The target is the HPt domain-containing protein from Nereida, and the binder is a nanobody.

Target sequence: MIDWAQVRALQSDVGDEIFDEVVKIFDIETRGLIGALEGSTTDAERSKIAHGIRGSAVNFGMSDVVEAAKQIEQQPENVAHVATLRQAYDSTIDVFLTNLGAKRLNQEFG

Starting nanobody, numbered sequentially along the chain: QVQLVESGGGLVQPGRSLRLSCAASGYDIDFQPVAWYRQAPGKQRELVASITWNGQQYYADSVKGRFTISRDNGKNTVYLQMNSLKPEDTAVYYCNVVSEGYWGQGTQVTVSS

Predicted starting complex, target first:
Amino acid sequence: MIDWAQVRALQSDVGDEIFDEVVKIFDIETRGLIGALEGSTTDAERSKIAHGIRGSAVNFGMSDVVEAAKQIEQQPENVAHVATLRQAYDSTIDVFLTNLGAKRLNQEFG
Amino acid sequence: QVQLVESGGGLVQPGRSLRLSCAASGYDIDFQPVAWYRQAPGKQRELVASITWNGQQYYADSVKGRFTISRDNGKNTVYLQMNSLKPEDTAVYYCNVVSEGYWGQGTQVTVSS
């Protein structure tokens, strides 16, 4: 689930011109952090990485990603939560990028 | 609350260098992407450079080859080395965690003879 009101607020705050670059940076970073989670060996490491992902996902209104990252923070010893986060992110980012393209086209005529 | 404080700005002549610092307090940036932005008077804010948690860098075309972003996670700090400064680099420079919508005071950079 994506909070598009929050996405529009972020877009307005950073400016339309750079928003696409901010989205690309976020996606690259988050995929890298999920990879680091999958290779992690300690509870402390998993909790810390998940905390970073949750913070960024909040700003992009990605509630399913936020909840999955929060579960890792709460139960870092349960490595099955990492797979849940990857699945949530992969699903959410596909929807996000698809709908961002559609919303951008509408905004260009508004 | 995220609190990132910019410093290192000043008045310099064209062709000179400055190094800006972005220090976090009460917030750990180890696993956060950080960016530098700038805003000249009467213009919209623009992204200057960004760095991922593991050091991957991105630059605006106008600063490629002149500016270098780096991070020292042990000091909880991100830097912007600005070389070969031009009058068009004059702006207030801000740092922020990528995707944050709140801005600090920034640090003024003025490039003028």

Every complex described here is a computed model, and each verdict on binding is a prediction drawn from such models and their interfaces, not a laboratory measurement.

Upon Phe31Trp, the first swap, the complex with the target is predicted to form far less readily. Phe31 lies in the first binding loop, CDR1, where its ring packs against Leu33, Lys48 and Ile49 of the target. The model gives Trp31 no dependable position, so its new contacts cannot be read. Trp is aromatic too, but larger, and the likely trouble is that the space filled by Phe does not admit the extra bulk. The starting nanobody stays the parent.

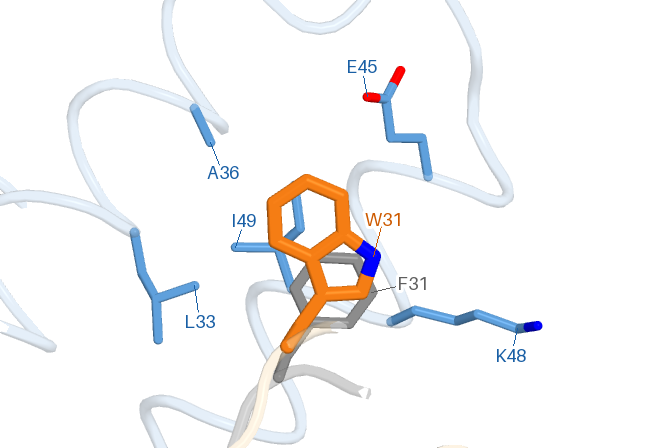
Close-up of Phe31Trp with target residues Leu33, Ala36, Glu45, Lys48 and Ile49, the old side chain in gray, the new one in orange and the target's residues in blue. Throughout, dashed lines are the polar contacts of just the one model drawn; the description keeps to bonds found in a majority of the models.

The second design carries Trp53Glu, and its predicted binding to the target is greatly diminished. Trp53, in CDR2, covers the target's Glu29, Gly32, Leu33 and Ala36, and its backbone hydrogen-bonds to Glu29. Glu53 has no reliable placement in the model. The swap replaces a broad aromatic surface with a negative charge close to the target's own acidic Glu29, so lost packing and charge repulsion probably both count against it. The parent is unchanged.

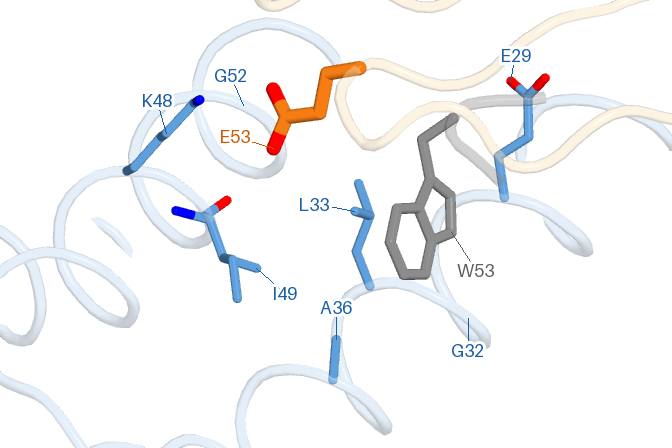
Close-up of Trp53Glu with target residues Glu29, Gly32, Leu33, Ala36, Lys48, Ile49 and Gly52.

Once Pro33Gln is made, the interaction with the target is, by prediction, severely undermined. Pro33 sits in CDR1 and rests against the target's Glu29. The position of Gln33 is left unsettled by the model, so no replacement contact can be named. Gln is longer and more flexible than the compact Pro, and a plausible reading is that this spot has little room for it. The swap is dropped.

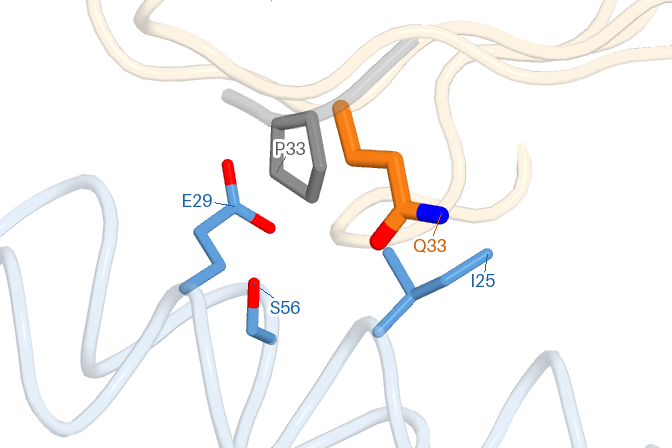
Close-up of Pro33Gln with target residues Ile25, Glu29 and Ser56.

With Gln32Arg, the binder is predicted to be a clear improvement on the parent. Gln32, also in CDR1, uses its side chain to hydrogen-bond to the backbone of the target's Gly52. Arg32 gives up that bond in the model and packs against Gly52 instead. The exchange of one contact for another does not by itself explain the gain, though the longer side chain may simply cover more of the target here. Arg32 is carried forward, and this design becomes the parent.

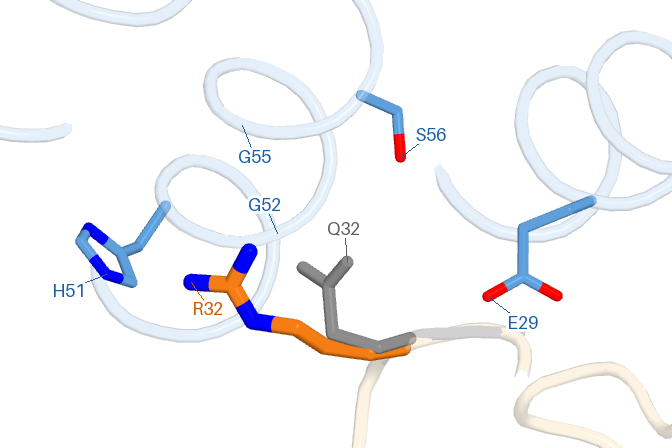
Close-up of Gln32Arg with target residues Glu29, His51, Gly52, Gly55 and Ser56.

Applied together to this new parent, Thr52Val and Gln56His are predicted to be neutral for binding the target. Both residues belong to CDR2, and in the parent both sit at the margin: Thr52 grazes Glu29 and Gln56 grazes Ile28. Val52 packs more firmly against Glu29, while His56 makes no lasting contact. Elsewhere, the binder's Pro33 now also reaches Ile25. These small gains evidently add little, and the pair cannot be separated. Neither swap is kept.

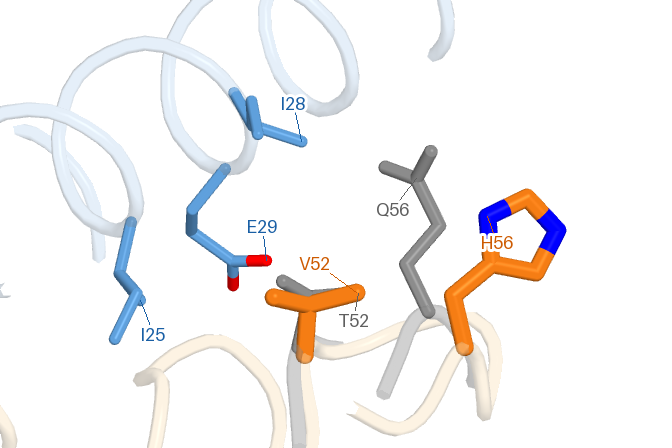
Close-up of Thr52Val and Gln56His with target residues Ile25, Ile28 and Glu29.

Upon Ser99Leu, the complex is expected to form less readily than the parent's. Ser99 is in CDR3, where its backbone hydrogen-bonds to the target's Asn59. Leu99 keeps that bond and adds packing against Phe26, Ser56 and Phe60, while Pro33 gains contact with Ile25. On contacts alone this should look better, so they do not account for the loss. One possibility is that the larger side chain fits only at some cost to the surrounding interface. Ser99 stays.

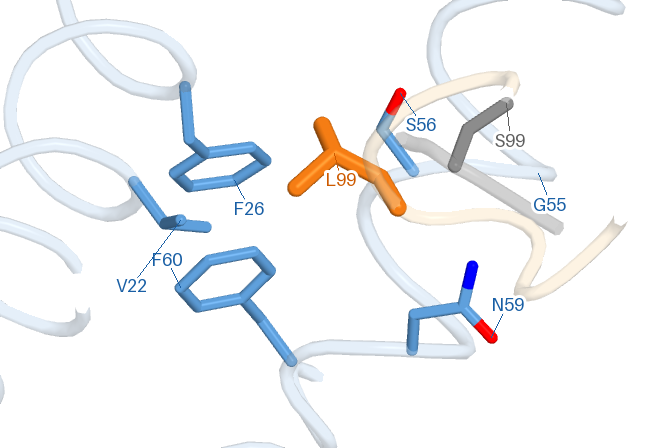
Close-up of Ser99Leu with target residues Val22, Phe26, Gly55, Ser56, Asn59 and Phe60.

The next design bears Arg32Ile, and its predicted binding to the target is greatly diminished. In the parent, Arg32 lies against the target's Gly52. Ile32 has no trustworthy position in the model. The swap removes both the positive charge and the length of Arg, leaving a short, greasy side chain where Gln and Arg, both long and polar, had been accommodated. That loss of polar reach is the likeliest reason for the fall. Arg32 is retained.

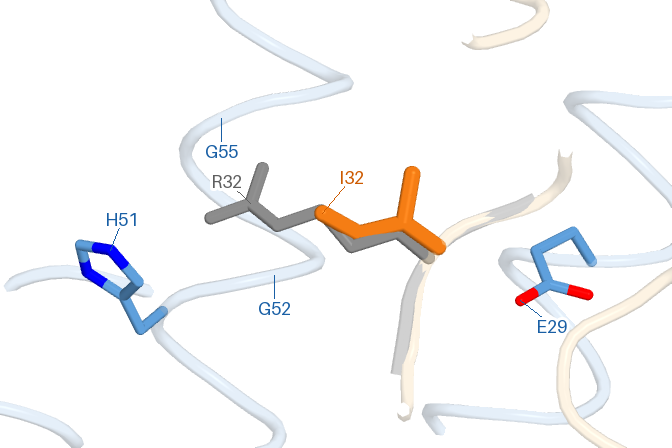
Close-up of Arg32Ile with target residues Glu29, His51, Gly52 and Gly55.

Once Tyr58Ala and Ser99Gln are made together, the interaction with the target is predicted to be badly undermined. Tyr58, in CDR2, only brushes the target's Glu21 in the parent, whereas Ser99 holds Asn59 through its backbone. Neither new side chain is placed with confidence. Ala58 discards an aromatic ring and Gln99 adds length in CDR3; either could do the harm, and nothing here tells them apart. The parent stands.

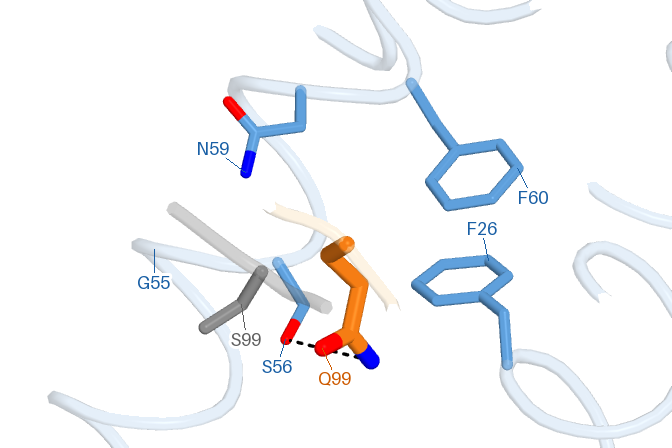
Close-up of Ser99Gln with target residues Phe26, Gly55, Ser56, Asn59 and Phe60.

With Ser99Thr and Glu100Asn, the binder is predicted to be a regression from the parent. Both swaps fall in CDR3. Thr99 keeps the backbone hydrogen bond to Asn59, forms another hydrogen bond to Ser56, and packs against Phe26, Ser56 and Phe60. Residue 100 merely skims Asn59 before and after. As with Leu99, a fuller set of contacts accompanies a poorer result, so the contacts leave it unexplained. Extra bulk at position 99 may again be costly, but Asn100 could share the blame. Both are set aside.

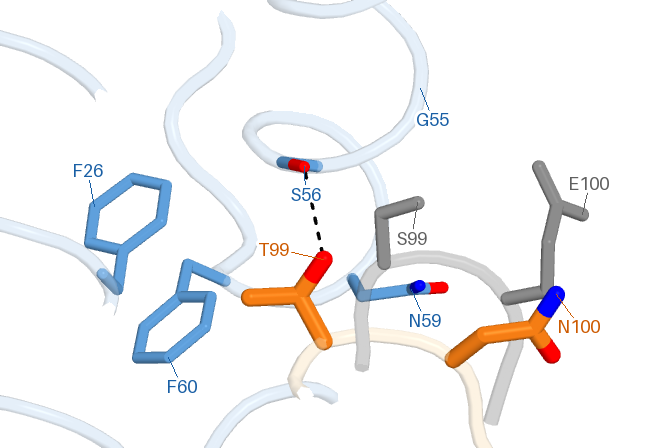
Close-up of Ser99Thr and Glu100Asn with target residues Phe26, Gly55, Ser56, Asn59 and Phe60.

Applied to the parent, Pro33Ala is predicted to be clearly beneficial for binding the target. Pro33 packs against Glu29. Ala33 preserves that packing and adds a hydrogen bond from its own backbone to Glu29. The small side chain probably lets the loop lie comfortably against the target, where the longer Gln appeared not to. Ala33 joins Arg32 in the new parent.

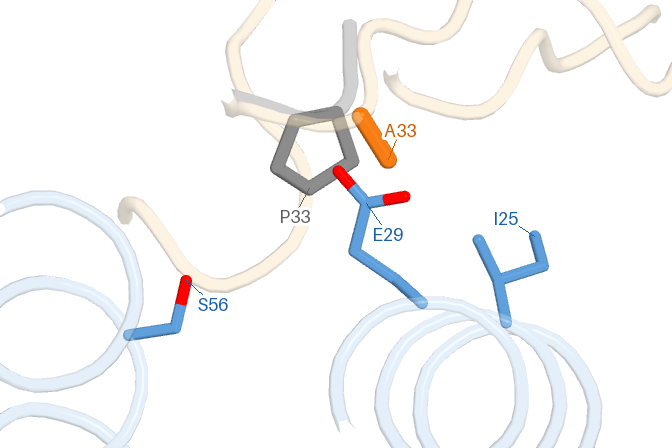
Close-up of Pro33Ala with target residues Ile25, Glu29 and Ser56.

Upon Trp53Phe, the complex is predicted to form far less readily. Trp53 packs against Glu29, Gly32, Leu33 and Ala36 and hydrogen-bonds to Glu29 through its backbone. Phe53 still covers Gly32, Leu33 and Ala36, but both contacts with Glu29 disappear; meanwhile the side chain of Arg32 gains a hydrogen bond to the backbone of Gly52. Phe is aromatic but smaller, and the lost hold on Glu29 offers a reasonable explanation. Trp53 remains.

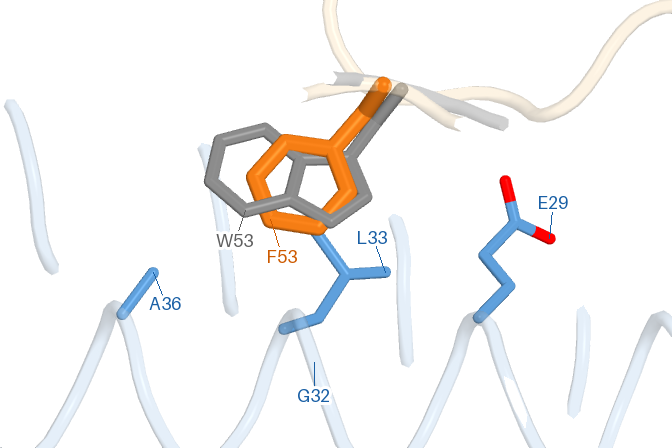
Close-up of Trp53Phe with target residues Glu29, Gly32, Leu33 and Ala36.

The design with Phe31Leu shows diminished predicted binding to the target, a plain loss. Leu31 still packs against Leu33 and Lys48 but no longer against Ile49. The neighbors shift as well: Arg32 trades its hydrogen bond to Ser56 for one to the backbone of Gly52, Ser99 gains one to Glu29, Ala33 stops packing on Glu29, and Trp53 loses its backbone hydrogen bond there. Leu is greasy but lacks the flat ring of Phe, which probably weakens the cover over this patch. Phe31 is kept.

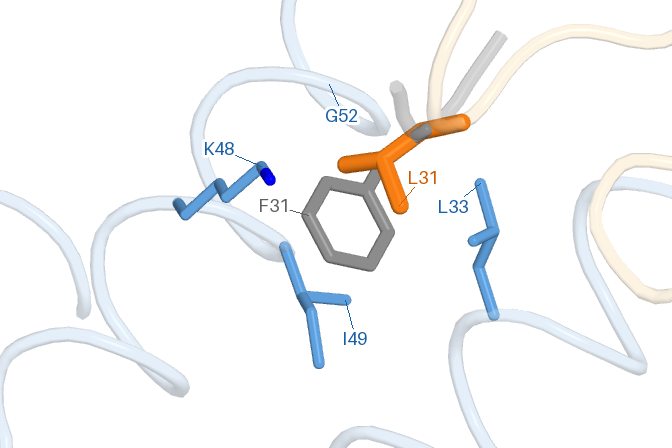
Close-up of Phe31Leu with target residues Leu33, Lys48, Ile49 and Gly52.

Once Glu100Leu is made, the interaction with the target is, by prediction, severely undermined. Glu100, in CDR3, hydrogen-bonds to the target's Asn59 in the parent. Leu100 only grazes Leu10, Val14 and Asn59, and the backbone bond from Ser99 to Asn59 vanishes along with Trp53's packing on Gly32. Leu cannot make a side-chain hydrogen bond, so a polar partner for Asn59 is probably what is missed. Glu100 stays.

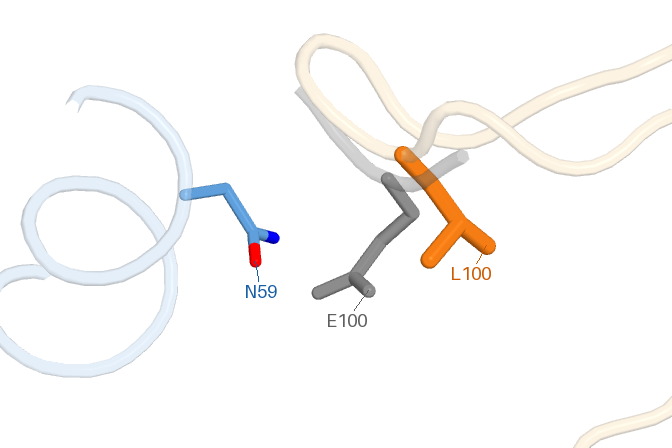
Close-up of Glu100Leu with target residue Asn59.

With Ser50Ile, the binder is predicted to be a steep regression from the parent. Ser50 lies in CDR2 and packs against the target's Ile25. The model finds no convincing place for Ile50. A greasy side chain might seem a natural match for Ile25, but Ile is considerably bulkier than Ser, and the likeliest obstacle is lack of space. The parent keeps Ser50.

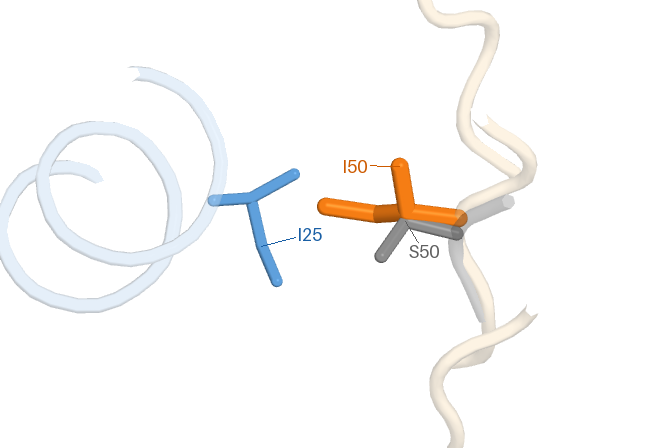
Close-up of Ser50Ile with target residue Ile25.

Applied to the parent, Arg32Asn is predicted to be strongly detrimental to binding the target. Arg32 packs against Gly52 and hydrogen-bonds to Ser56. Asn32 just skirts Glu29 and Gly52, and CDR3 loosens too: Ser99 no longer packs on Phe60, and Glu100 loses its hydrogen bond to Asn59. Asn is polar but short and uncharged, so it presumably cannot reach what Arg reaches. Arg32 is retained.

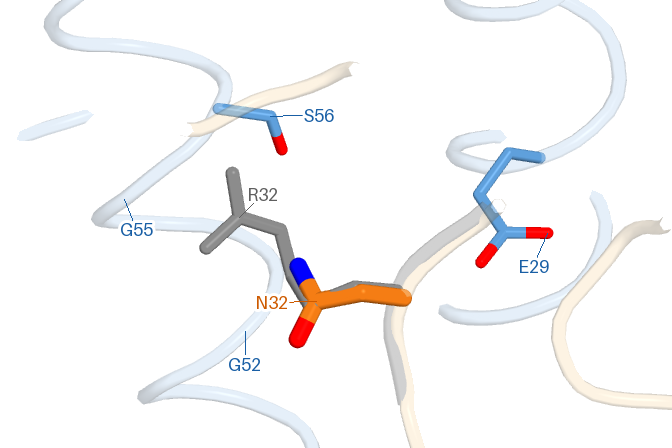
Close-up of Arg32Asn with target residues Glu29, Gly52, Gly55 and Ser56.

Upon Gln56Glu, the complex is predicted to form far less readily. Gln56, on CDR2, scarcely meets the target's Ile28, and Glu56 makes no lasting contact at all. So small a change in contact does not explain so large a fall. The swap does introduce a negative charge near Ile28, whose neighbor in the chain is the acidic Glu29, and repulsion is a possible cause. Gln56 stays.

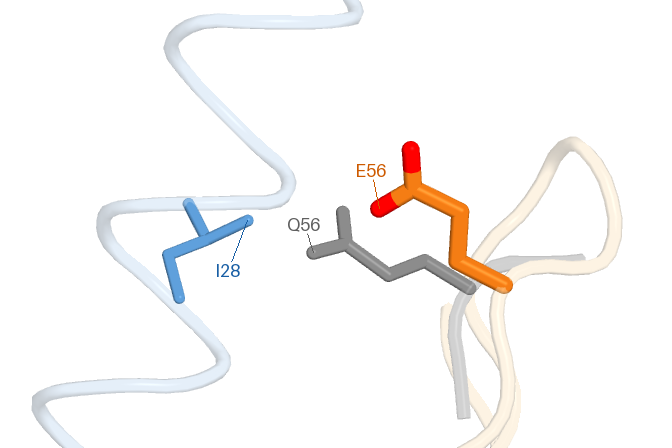
Close-up of Gln56Glu with target residue Ile28.

The following design has Ser99Gly, and its predicted binding to the target is clearly enhanced. Ser99 hydrogen-bonds to Asn59 through its backbone and packs on Phe60. In the model Gly99 touches Leu10, Val22, Asn59 and Phe60 only lightly, and Leu47 of the binder's framework ceases to pack on Glu21. Contacts are lost, then, and do not explain the gain. Removing the side chain may relieve crowding, in keeping with the poorer results for larger residues here. Gly99 is carried forward with Arg32 and Ala33.

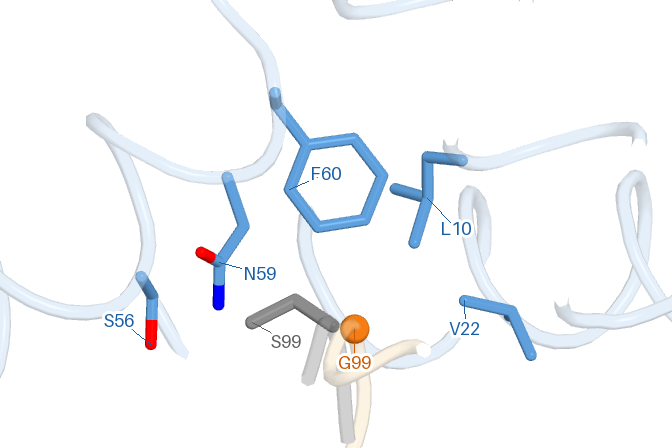
Close-up of Ser99Gly with target residues Leu10, Val22, Ser56, Asn59 and Phe60.

Once Val98Phe is made, the interaction with the target is predicted to be severely undermined. Val98, in CDR3, packs against Val22 and Ile25, and Phe98 does the same. Asp30 even gains packing on Lys48, and Arg45 a side-chain hydrogen bond to the backbone of Asp13. The listed contacts therefore give no reason for the drop; the larger ring may strain its surroundings. Val98 is kept.

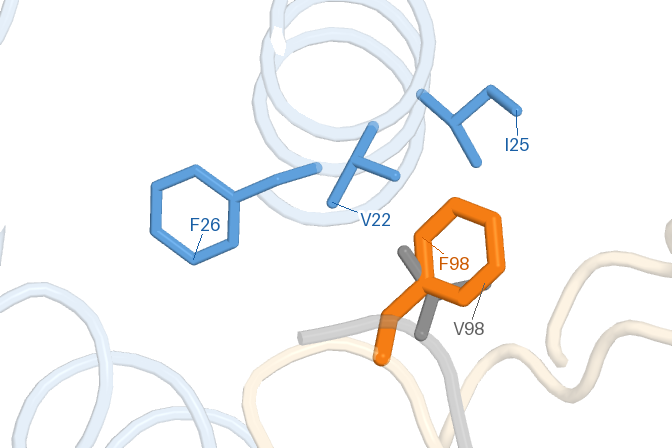
Close-up of Val98Phe with target residues Val22, Ile25 and Phe26.

With Trp53Phe and Gly101Met together, the binder is predicted to be a clear improvement on the parent. This time Phe53 retains everything Trp53 had: packing on Glu29, Gly32, Leu33 and Ala36, and the backbone hydrogen bond to Glu29. In CDR3, Gly101 only grazes Leu10, Asp13 and Val14, whereas Met101 packs against Ala9, Leu10 and Asp13. Arg45 gains a hydrogen bond to the backbone of Asp13, Trp103 now bonds to that residue's side chain instead of its backbone, and Val98 lets go of Val22. The greasy Met plausibly helps by covering more surface, but the pair was not tested apart in this parent. Both swaps are carried forward.

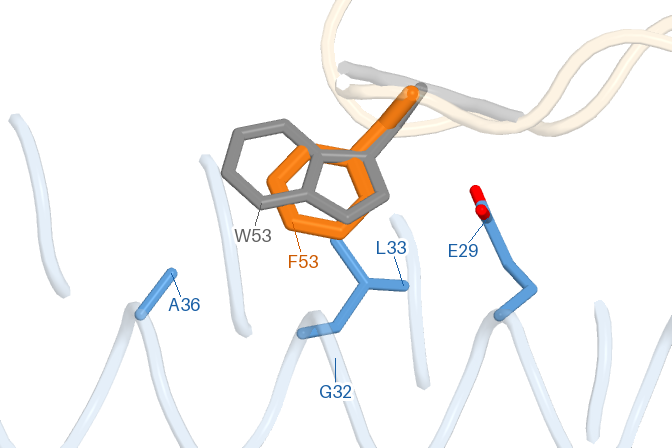
Close-up of Trp53Phe with target residues Glu29, Gly32, Leu33 and Ala36.

This last design is the best overall, and its binding is predicted to be far better than that of the starting nanobody. It combines Gln32Arg, Pro33Ala, Trp53Phe, Ser99Gly and Gly101Met.

Final sequence: QVQLVESGGGLVQPGRSLRLSCAASGYDIDFRAVAWYRQAPGKQRELVASITFNGQQYYADSVKGRFTISRDNGKNTVYLQMNSLKPEDTAVYYCNVVGEMYWGQGTQVTVSS

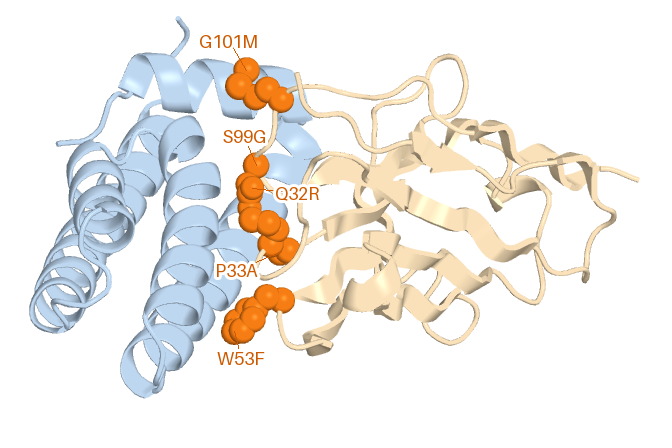
The whole final complex, with the target in pale blue, the binder in pale orange and the side chains that differ from the start as orange spheres.

Taken together, the predictions favor a binder that meets this target with a few well-sized side chains. In CDR1, position 31 wants Phe: Leu is poorer and Trp much poorer. Position 32 wants a long, polar side chain, with Arg ahead of Gln, and both Ile and Asn are to be avoided. Position 33 wants something small, Ala being better than Pro and Gln far worse. Asp28 and Asp30 form salt bridges with the target's Lys48, which argues for keeping acids there, although neither was varied.

In CDR2, position 50 favors small Ser over Ile. Position 53 calls for an aromatic residue against Glu29, Gly32, Leu33 and Ala36, and Glu is a poor choice. Whether Phe or Trp is better there depends on context, since Phe fails alone in one parent and succeeds beside Met101 in a later one. Position 56 should not carry a negative charge.

In CDR3, Val98 is preferable to Phe, and position 99 does best with no side chain at all, even though larger residues make more contacts. Glu100 suits Asn59, and Leu does not. Met101 is promising against Ala9, Leu10 and Asp13, but its own share of the gain is unknown, as is the separate effect of Tyr58Ala. The broader caution is that added bulk and added contacts are not reliable gains here: several swaps that keep or increase contact are still predicted to bind less well.